# Substitutions in a minibinder against a Bacteroidales DUF3791 protein

The target is a DUF3791 domain-containing protein from Bacteroidales.

Target sequence: MSEDGKMAMQANKSANVIKAICELYGVSLQEAVDAYYQSDTSELIEDGVADLQCRSDKYLATIIWEEHNEGKRIY

Starting binder sequence: MSKEEKLLRELITLAFLYRKETGEKEPSSPISKKEIEEAVKYAVKKAGIPEKKAKKLLKLVFEAESQEELIKEFKKIMN

This is the structural model for those sequences.
């Protein structure tokens, strides 16, 4: 799979998690995208650390939003 | 990750969300085209992209037919 194809697949997971952040917390899409891509957790999901890429979108959304509000949190 | 790579990931994600919401008969959240447009503008502004490139990137998000096309055209705009 090409590197561009890998990025597109990872963006699909990211989009679902970002949508879940909007749904769970009622925040704007801008806030959700910003929280996601500023997080350390998003890079761990991308790298597959501790099987994070296999966790539900809602679970990951809670982790990322907690990181956004409280600083850094690893899964 | 470089600033350009982060911006590209944000744009690909927003393009996917737009296609998902417009392609679903019953979307699961109230993500609108307006919200996507505002999010793209915010991401482009945060990255510090000149207005002329910003307009091209905004059009690209809505007009690209695939994420791979978006990546290709993004690279052209940023060069």
């Amino acid at each position: 799979m090409s590197e561009d194809g890998k990025m597109a697949m990872q963006a699909n997971k990211s989009a679902n998690v970002i949508k879940a952040i909007c749904e769970l917390y009622g925040v704007s899409l801008q806030e959700a995208v910003d929280a996601y891509y500023q997080s350390d957790t998003s890079e761990l999901i991308e790298d597959g650390v501790a099987d994070l890429q296999c966790r539900s979108d809602k679970y990951l959304a809670t982790i990322i939003w907690e990181e956004h509000n409280e600083g850094k949190r690893i899964y | 990750m470089s600033k350009e790579e982060k911006l590209l990931r944000e744009l690909i994600t927003l393009a996917f969300l737009y296609r998902k919401e417009t392609g679903e008969k019953e979307p699961s959240s109230p993500i609108s085209k307006k919200e996507i447009e505002e999010a793209v503008k915010y991401a482009v502004k945060k990255a510090g992209i000149p207005e002329k490139k910003a307009k091209k990137l905004l059009k690209l998000v809505f007009e690209a037919e695939s994420q791979e096309e978006l990546i290709k055209e993004f690279k052209k705009i940023m060069n």

Every structure described here, and every gain, loss or lack of change in binding, is a computational estimate rather than a measurement.

## The contact faces of helices 1 and 2

The first candidate is T13→Y + E68→S. Binder T13, in helix 1, lies against target S14, A15 and Y37 and hydrogen-bonds to Y37, while E68, in helix 4, has no stable partner. If these substitutions were made, binding would probably be severely compromised. No reliable complex emerges. A tyrosine may be too large for the threonine's space, although the two changes are not separated.

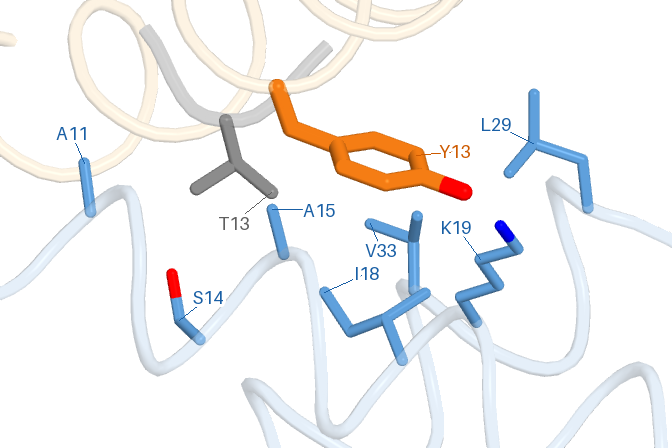
T13→Y near target S14, A15 and I18, with the old side chain gray, the new one orange and target residues blue. The close-ups each come from a single predicted structure, whose polar contacts are dashed; the text follows the consensus of the predictions, so the two can differ.

T13→L + Y42→F replaces the same threonine and a helix 2 tyrosine that rests on target Q30 and D34. Computationally, this candidate binds very unfavorably compared with the starting design, which remains the best so far. Its placement is uncertain. Both substitutions remove a hydroxyl, and losing the one that bonds to target Y37 is a plausible cost.

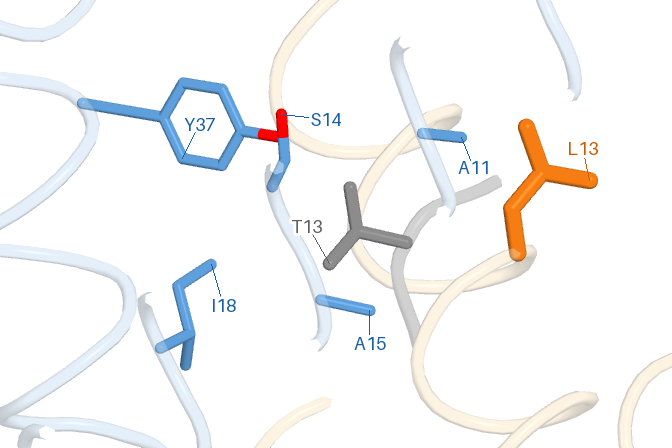
T13→L beside target S14, A15 and Y37.

E21→G + A39→W alters a helix 1 glutamate paired with target K19 and a helix 2 alanine touching target L29 and Q30. In the prediction, this variant seems to bind far less strongly than the starting design. No dependable binding mode is found. Glycine could loosen the helix as well as remove the charge, and tryptophan could crowd a close contact.

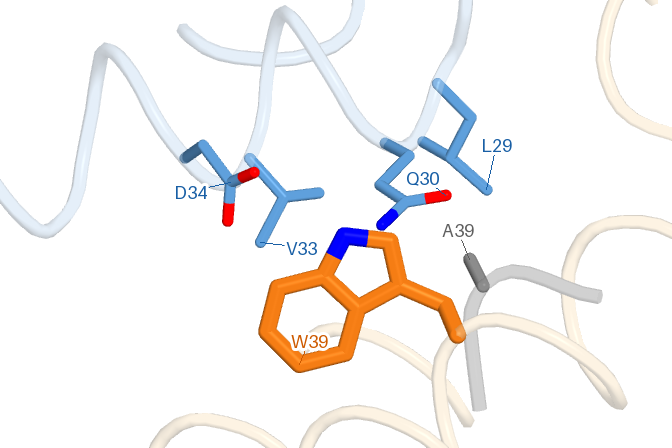
A39→W beside target L29, Q30 and V33.

R9→M + A39→E changes that alanine together with a helix 1 arginine, which contacts target Y37, shares a backbone hydrogen bond with it and forms a salt bridge with target E46. Predicted binding goes down sharply. The new contacts are unresolved, but methionine cannot keep the salt bridge, and glutamate may be poorly suited to the nonpolar side chain of target L29.

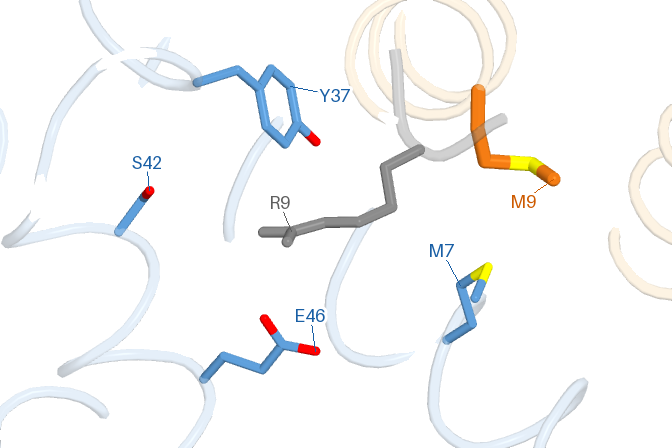
R9→M, laid onto the earlier design's pose, near target M7, Y37 and E46.

## Helix 1, the adjoining loop and their neighbors

L17→Y + S29→P changes a helix 1 leucine touching target A15 and K19 and a loop serine that also meets K19. Per the model, binding moves downward relative to the starting design. Binder Y17 contacts target A15 and L29 and hydrogen-bonds to the A15 backbone, whereas P29 has no lasting contact. Binder E21 loses its salt bridge to target K19, and binder I12 leaves target M7. These losses may outweigh the new hydrogen bond.

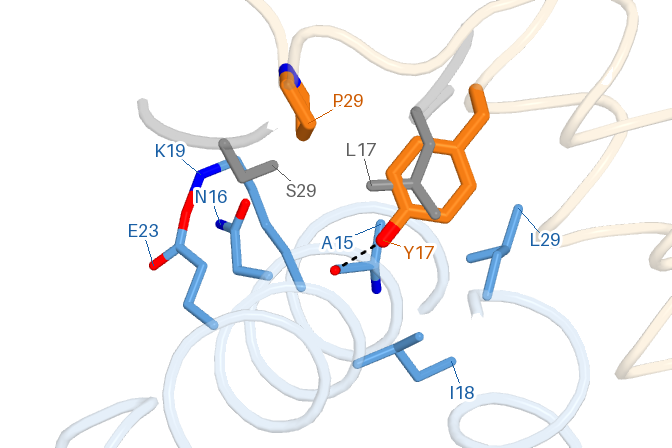
L17→Y + S29→P near target A15, K19 and L29.

In E10→L + I36→R, the original helix 1 glutamate lies against target Y37, and the helix 2 isoleucine only grazes target L29. Were this pair introduced, binding would probably be greatly impaired. The binder finds no convincing position. Arginine may bring an unwelcome charge to a nonpolar patch, but the loss of E10 could matter as much.

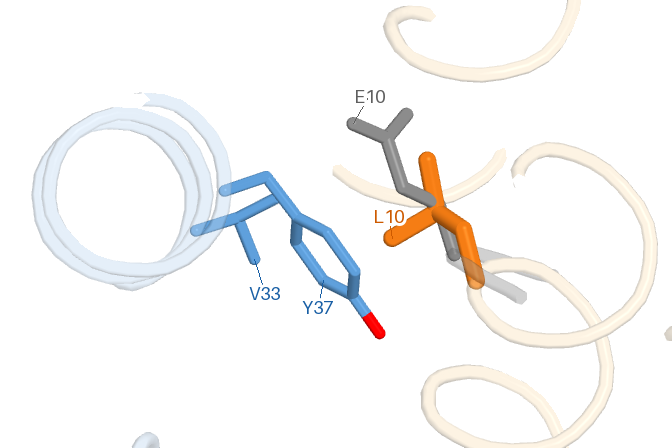
E10→L beside target V33 and Y37.

S28→R + K46→V replaces a loop serine hydrogen-bonded to target K19 and a helix 2 lysine paired with target D34. Computationally, the candidate binds comparably to the starting design, which is retained. Neither new residue holds a steady contact, and the salt bridge from binder E21 to target K19 also disappears. These polar links appear dispensable, perhaps because water competes well for them.

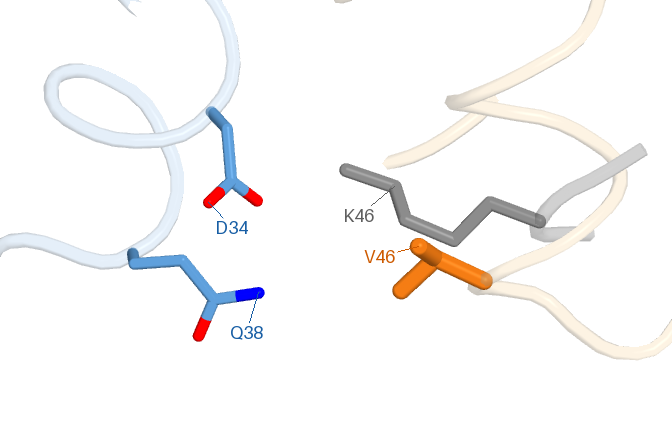
K46→V near target D34 and Q38.

M1→H + S29→E changes the binder's first residue, which brushes target E43, and the loop serine against target K19. The modelled variant seems to bind much more weakly than the starting design. It yields no trustworthy complex, and the contacts do not explain why, since a glutamate near a lysine might have been favorable.

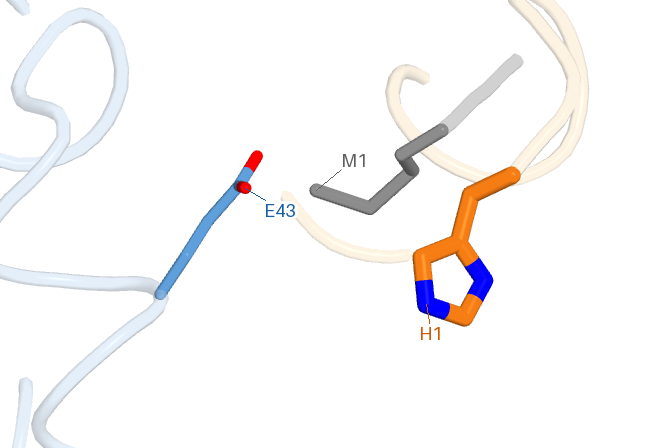
M1→H, laid onto the earlier design's pose, near target E43.

L14→R + E24→R replaces a helix 1 leucine touching target L29 and a loop glutamate with no regular partner. Expected binding falls steeply, and the bound arrangement becomes uncertain. Arginine at position 14 may disrupt a hydrophobic contact, and the added positive charge could also repel target K19.

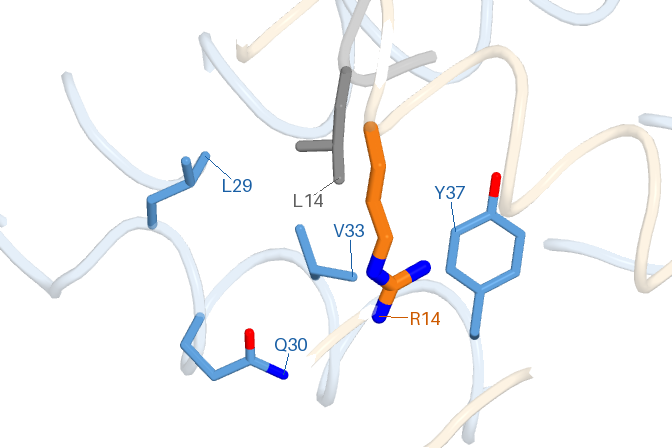
L14→R near target L29, V33 and Y37.

## The surface around target A15, D34 and Y37

T13→Y + F16→N alters the threonine bonded to target Y37 and, one helical turn along, a phenylalanine covering target N12 and A15. Per the model, binding moves far below that of the starting design. No well-defined complex remains. Every candidate that enlarges T13 has behaved this way, suggesting a tight site suited to a small hydroxyl-bearing residue, although each carries a second substitution.

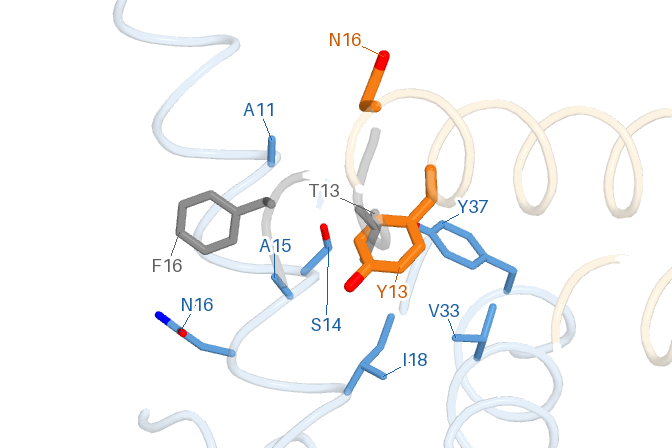
T13→Y + F16→N near target S14, A15, N16 and Y37.

L17→A + Y42→W shortens the leucine against target A15 and K19 and enlarges the ring against target Q30 and D34. With these changes, binding would probably suffer badly. The contacts cannot be assigned reliably. A cavity at position 17 and crowding at position 42 are both possible causes.

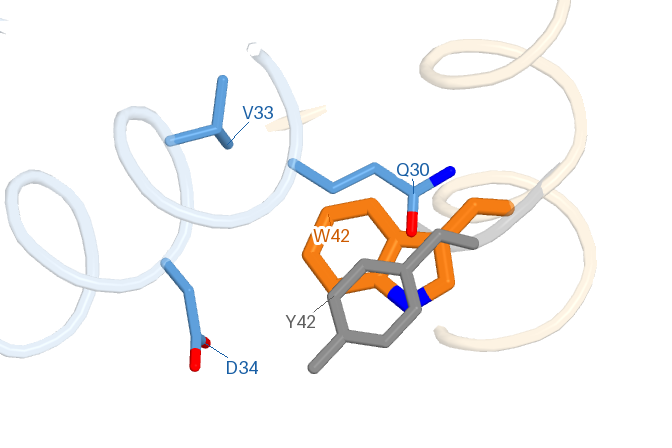
Y42→W beside target Q30, V33 and D34.

E10→K + F16→R puts positive charges in place of the glutamate on target Y37 and the phenylalanine on target N12 and A15. In the computation, this binder compares very poorly with the starting design. Its position on the target is unsettled. Reversing the charge at position 10, next to binder R9, may disturb this stretch of helix, though this candidate alone cannot distinguish the two substitutions.

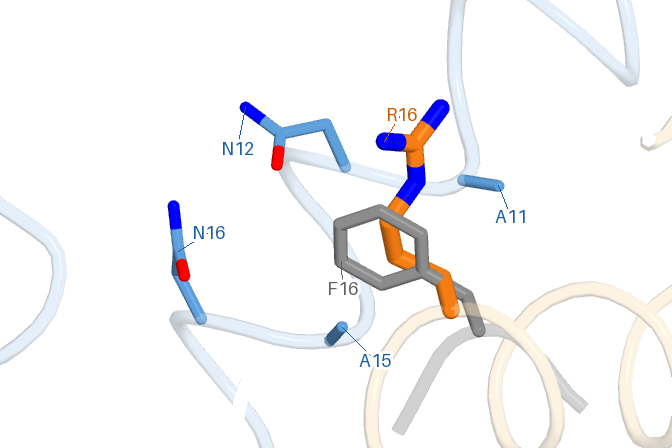
F16→R beside target N12, A15 and N16.

R9→Q + E10→D changes two residues that meet target Y37, including the arginine paired with target E46. The variant seems, in the model, to bind far less strongly than the starting design. No clear binding geometry results. Both replacements are polar but shorter, so reach may matter here along with the arginine's charge.

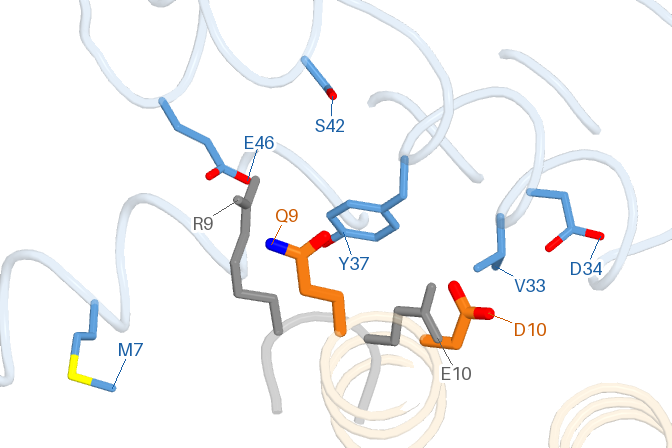
R9→Q + E10→D near target M7, Y37 and E46.

F16→R + Y42→F changes the ring on target N12 and A15 and the ring on target Q30 and D34. Predicted binding stays about level, and the starting design is kept. Binder R16 still touches target N12, and F42 preserves the tyrosine's contacts, so neither the ring at 16 nor the hydroxyl at 42 looks essential. By inference, T13→L and E10→K are the likelier causes of the earlier losses involving these substitutions.

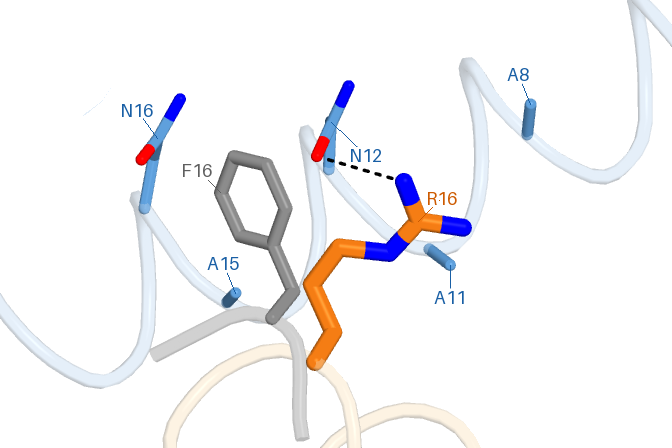
F16→R near target A8, A11, N12 and A15.

A39→F + K46→V replaces the alanine against target L29 and Q30 and the lysine paired with target D34. Per the model, binding moves sharply downward from the starting design, with no credible bound structure. Because K46→V is tolerated in another pairing, suspicion falls on the phenylalanine. Tryptophan, glutamate and phenylalanine at position 39 all accompany large losses, consistent with a shortage of room.

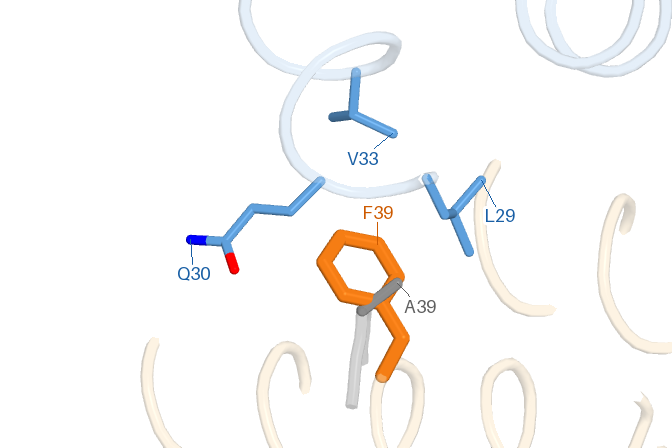
A39→F beside target L29, Q30 and V33.

R9→W + E10→W places large aromatic rings at the two positions flanking target Y37, where R9 also reaches target E46. If both were introduced, binding would probably be heavily compromised. The model cannot place the binder with confidence. Any stacking on the tyrosine apparently fails to offset the added bulk and lost charges.

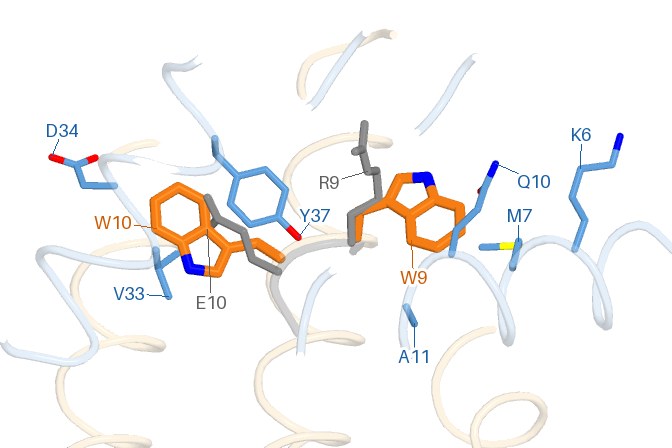
R9→W + E10→W near target M7, Q10, V33 and Y37.

## The flanks of the interface and the residues behind them

I12→L + Y42→K changes a helix 1 isoleucine touching target M7 and the tyrosine on target Q30 and D34. Computationally, this candidate binds far more favorably than the starting design and becomes the best design so far. Binder L12 reaches target A11 as well as M7, and K42 forms a salt bridge with target D34.

Nearby contacts adjust too. Binder F16 shifts from target A15 to A8, K20 gains a hydrogen bond to target N12 and no longer sits near the like charge of target K19, and R9 settles against target E46 while giving up its backbone bond to Y37. A better fit of helix 1 and a complementary charge on helix 2 may both contribute, but neither substitution is tested alone.

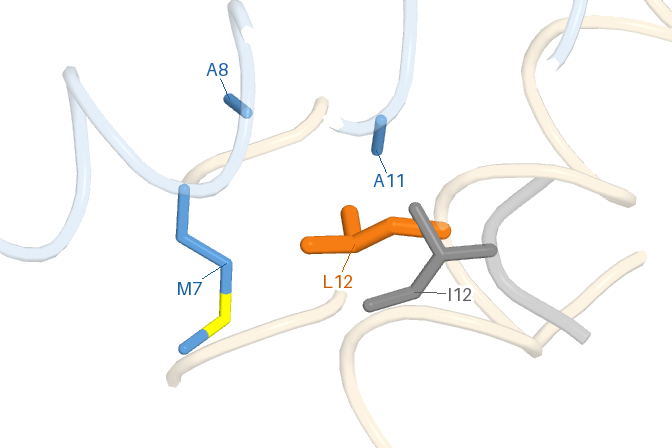
I12→L beside target M7, A8 and A11.

V44→L + L70→F, added to the design carrying L12 and K42, enlarges residues in helices 2 and 4 that have no persistent target contact. The modelled variant seems to bind more strongly than the best design so far, and both substitutions are carried forward. Neither new side chain engages the target, although binder L12 trades target M7 for A8. The effect is presumably indirect, perhaps through fuller packing between the binder's helices.

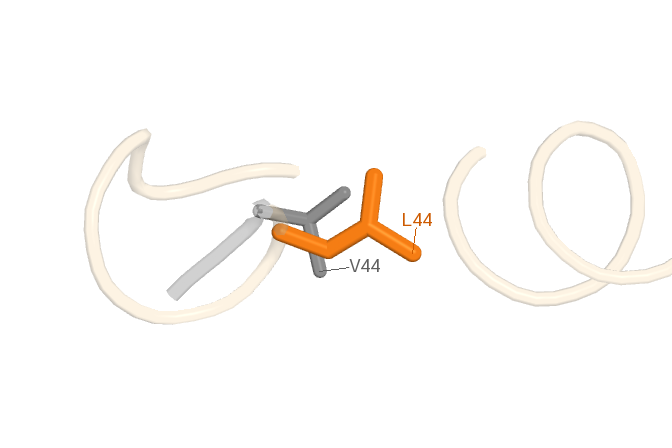
V44→L, with no target residue close enough to be drawn.

S32→T + K46→N changes a loop serine and the helix 2 lysine, neither of which steadily contacts the target in this updated design. Predicted binding stays essentially where it is, and the pair is not adopted. The new residues likewise have no stable partners. With binder K42 now pairing with target D34, K46 probably has little to add.

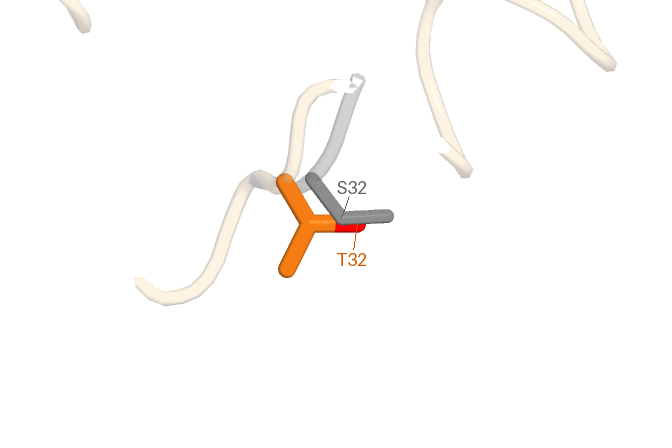
S32→T, with no target residue near enough to be shown.

## What the target asks of a binder

The best design overall carries I12→L + Y42→K + V44→L + L70→F and is predicted to bind far better than the starting design, with a confidently modelled interface.

Final binder sequence: MSKEEKLLRELLTLAFLYRKETGEKEPSSPISKKEIEEAVKKALKKAGIPEKKAKKLLKLVFEAESQEEFIKEFKKIMN

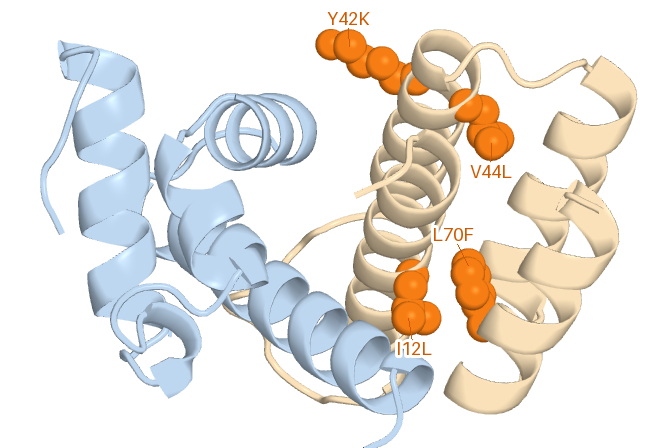
The whole final complex, with the target pale blue, the binder pale orange and side chains that differ from the start as orange spheres.

The predictions favor an interface carried by binder helix 1. A small hydroxyl-bearing T13 fits against target S14 and A15 and hydrogen-bonds to Y37 and the A11 backbone. A long, positive R9 pairs with target E46, and E10 lies on target Y37. Leucine at position 12 covers target A8 and A11 alongside F16, where arginine can also be tolerated.

Around this center, the favored design meets target L29 with aliphatic L17, I31 and I36. It also matches charges, with binder K42 facing target D34, E21 and E24 facing target K19, and K75 facing target D4. Larger hydrophobic residues at binder positions 44 and 70 appear to help together without touching the target, while positions 28, 32 and 46 accept the changes tried.

The predictions argue against enlarging binder T13 or A39, replacing R9 or E10, putting a charge at L14, or altering L17 or S29. Because the substitutions come in pairs, these cautions are firmest for positions 9, 10, 13 and 39, where different replacements repeatedly accompany large predicted losses.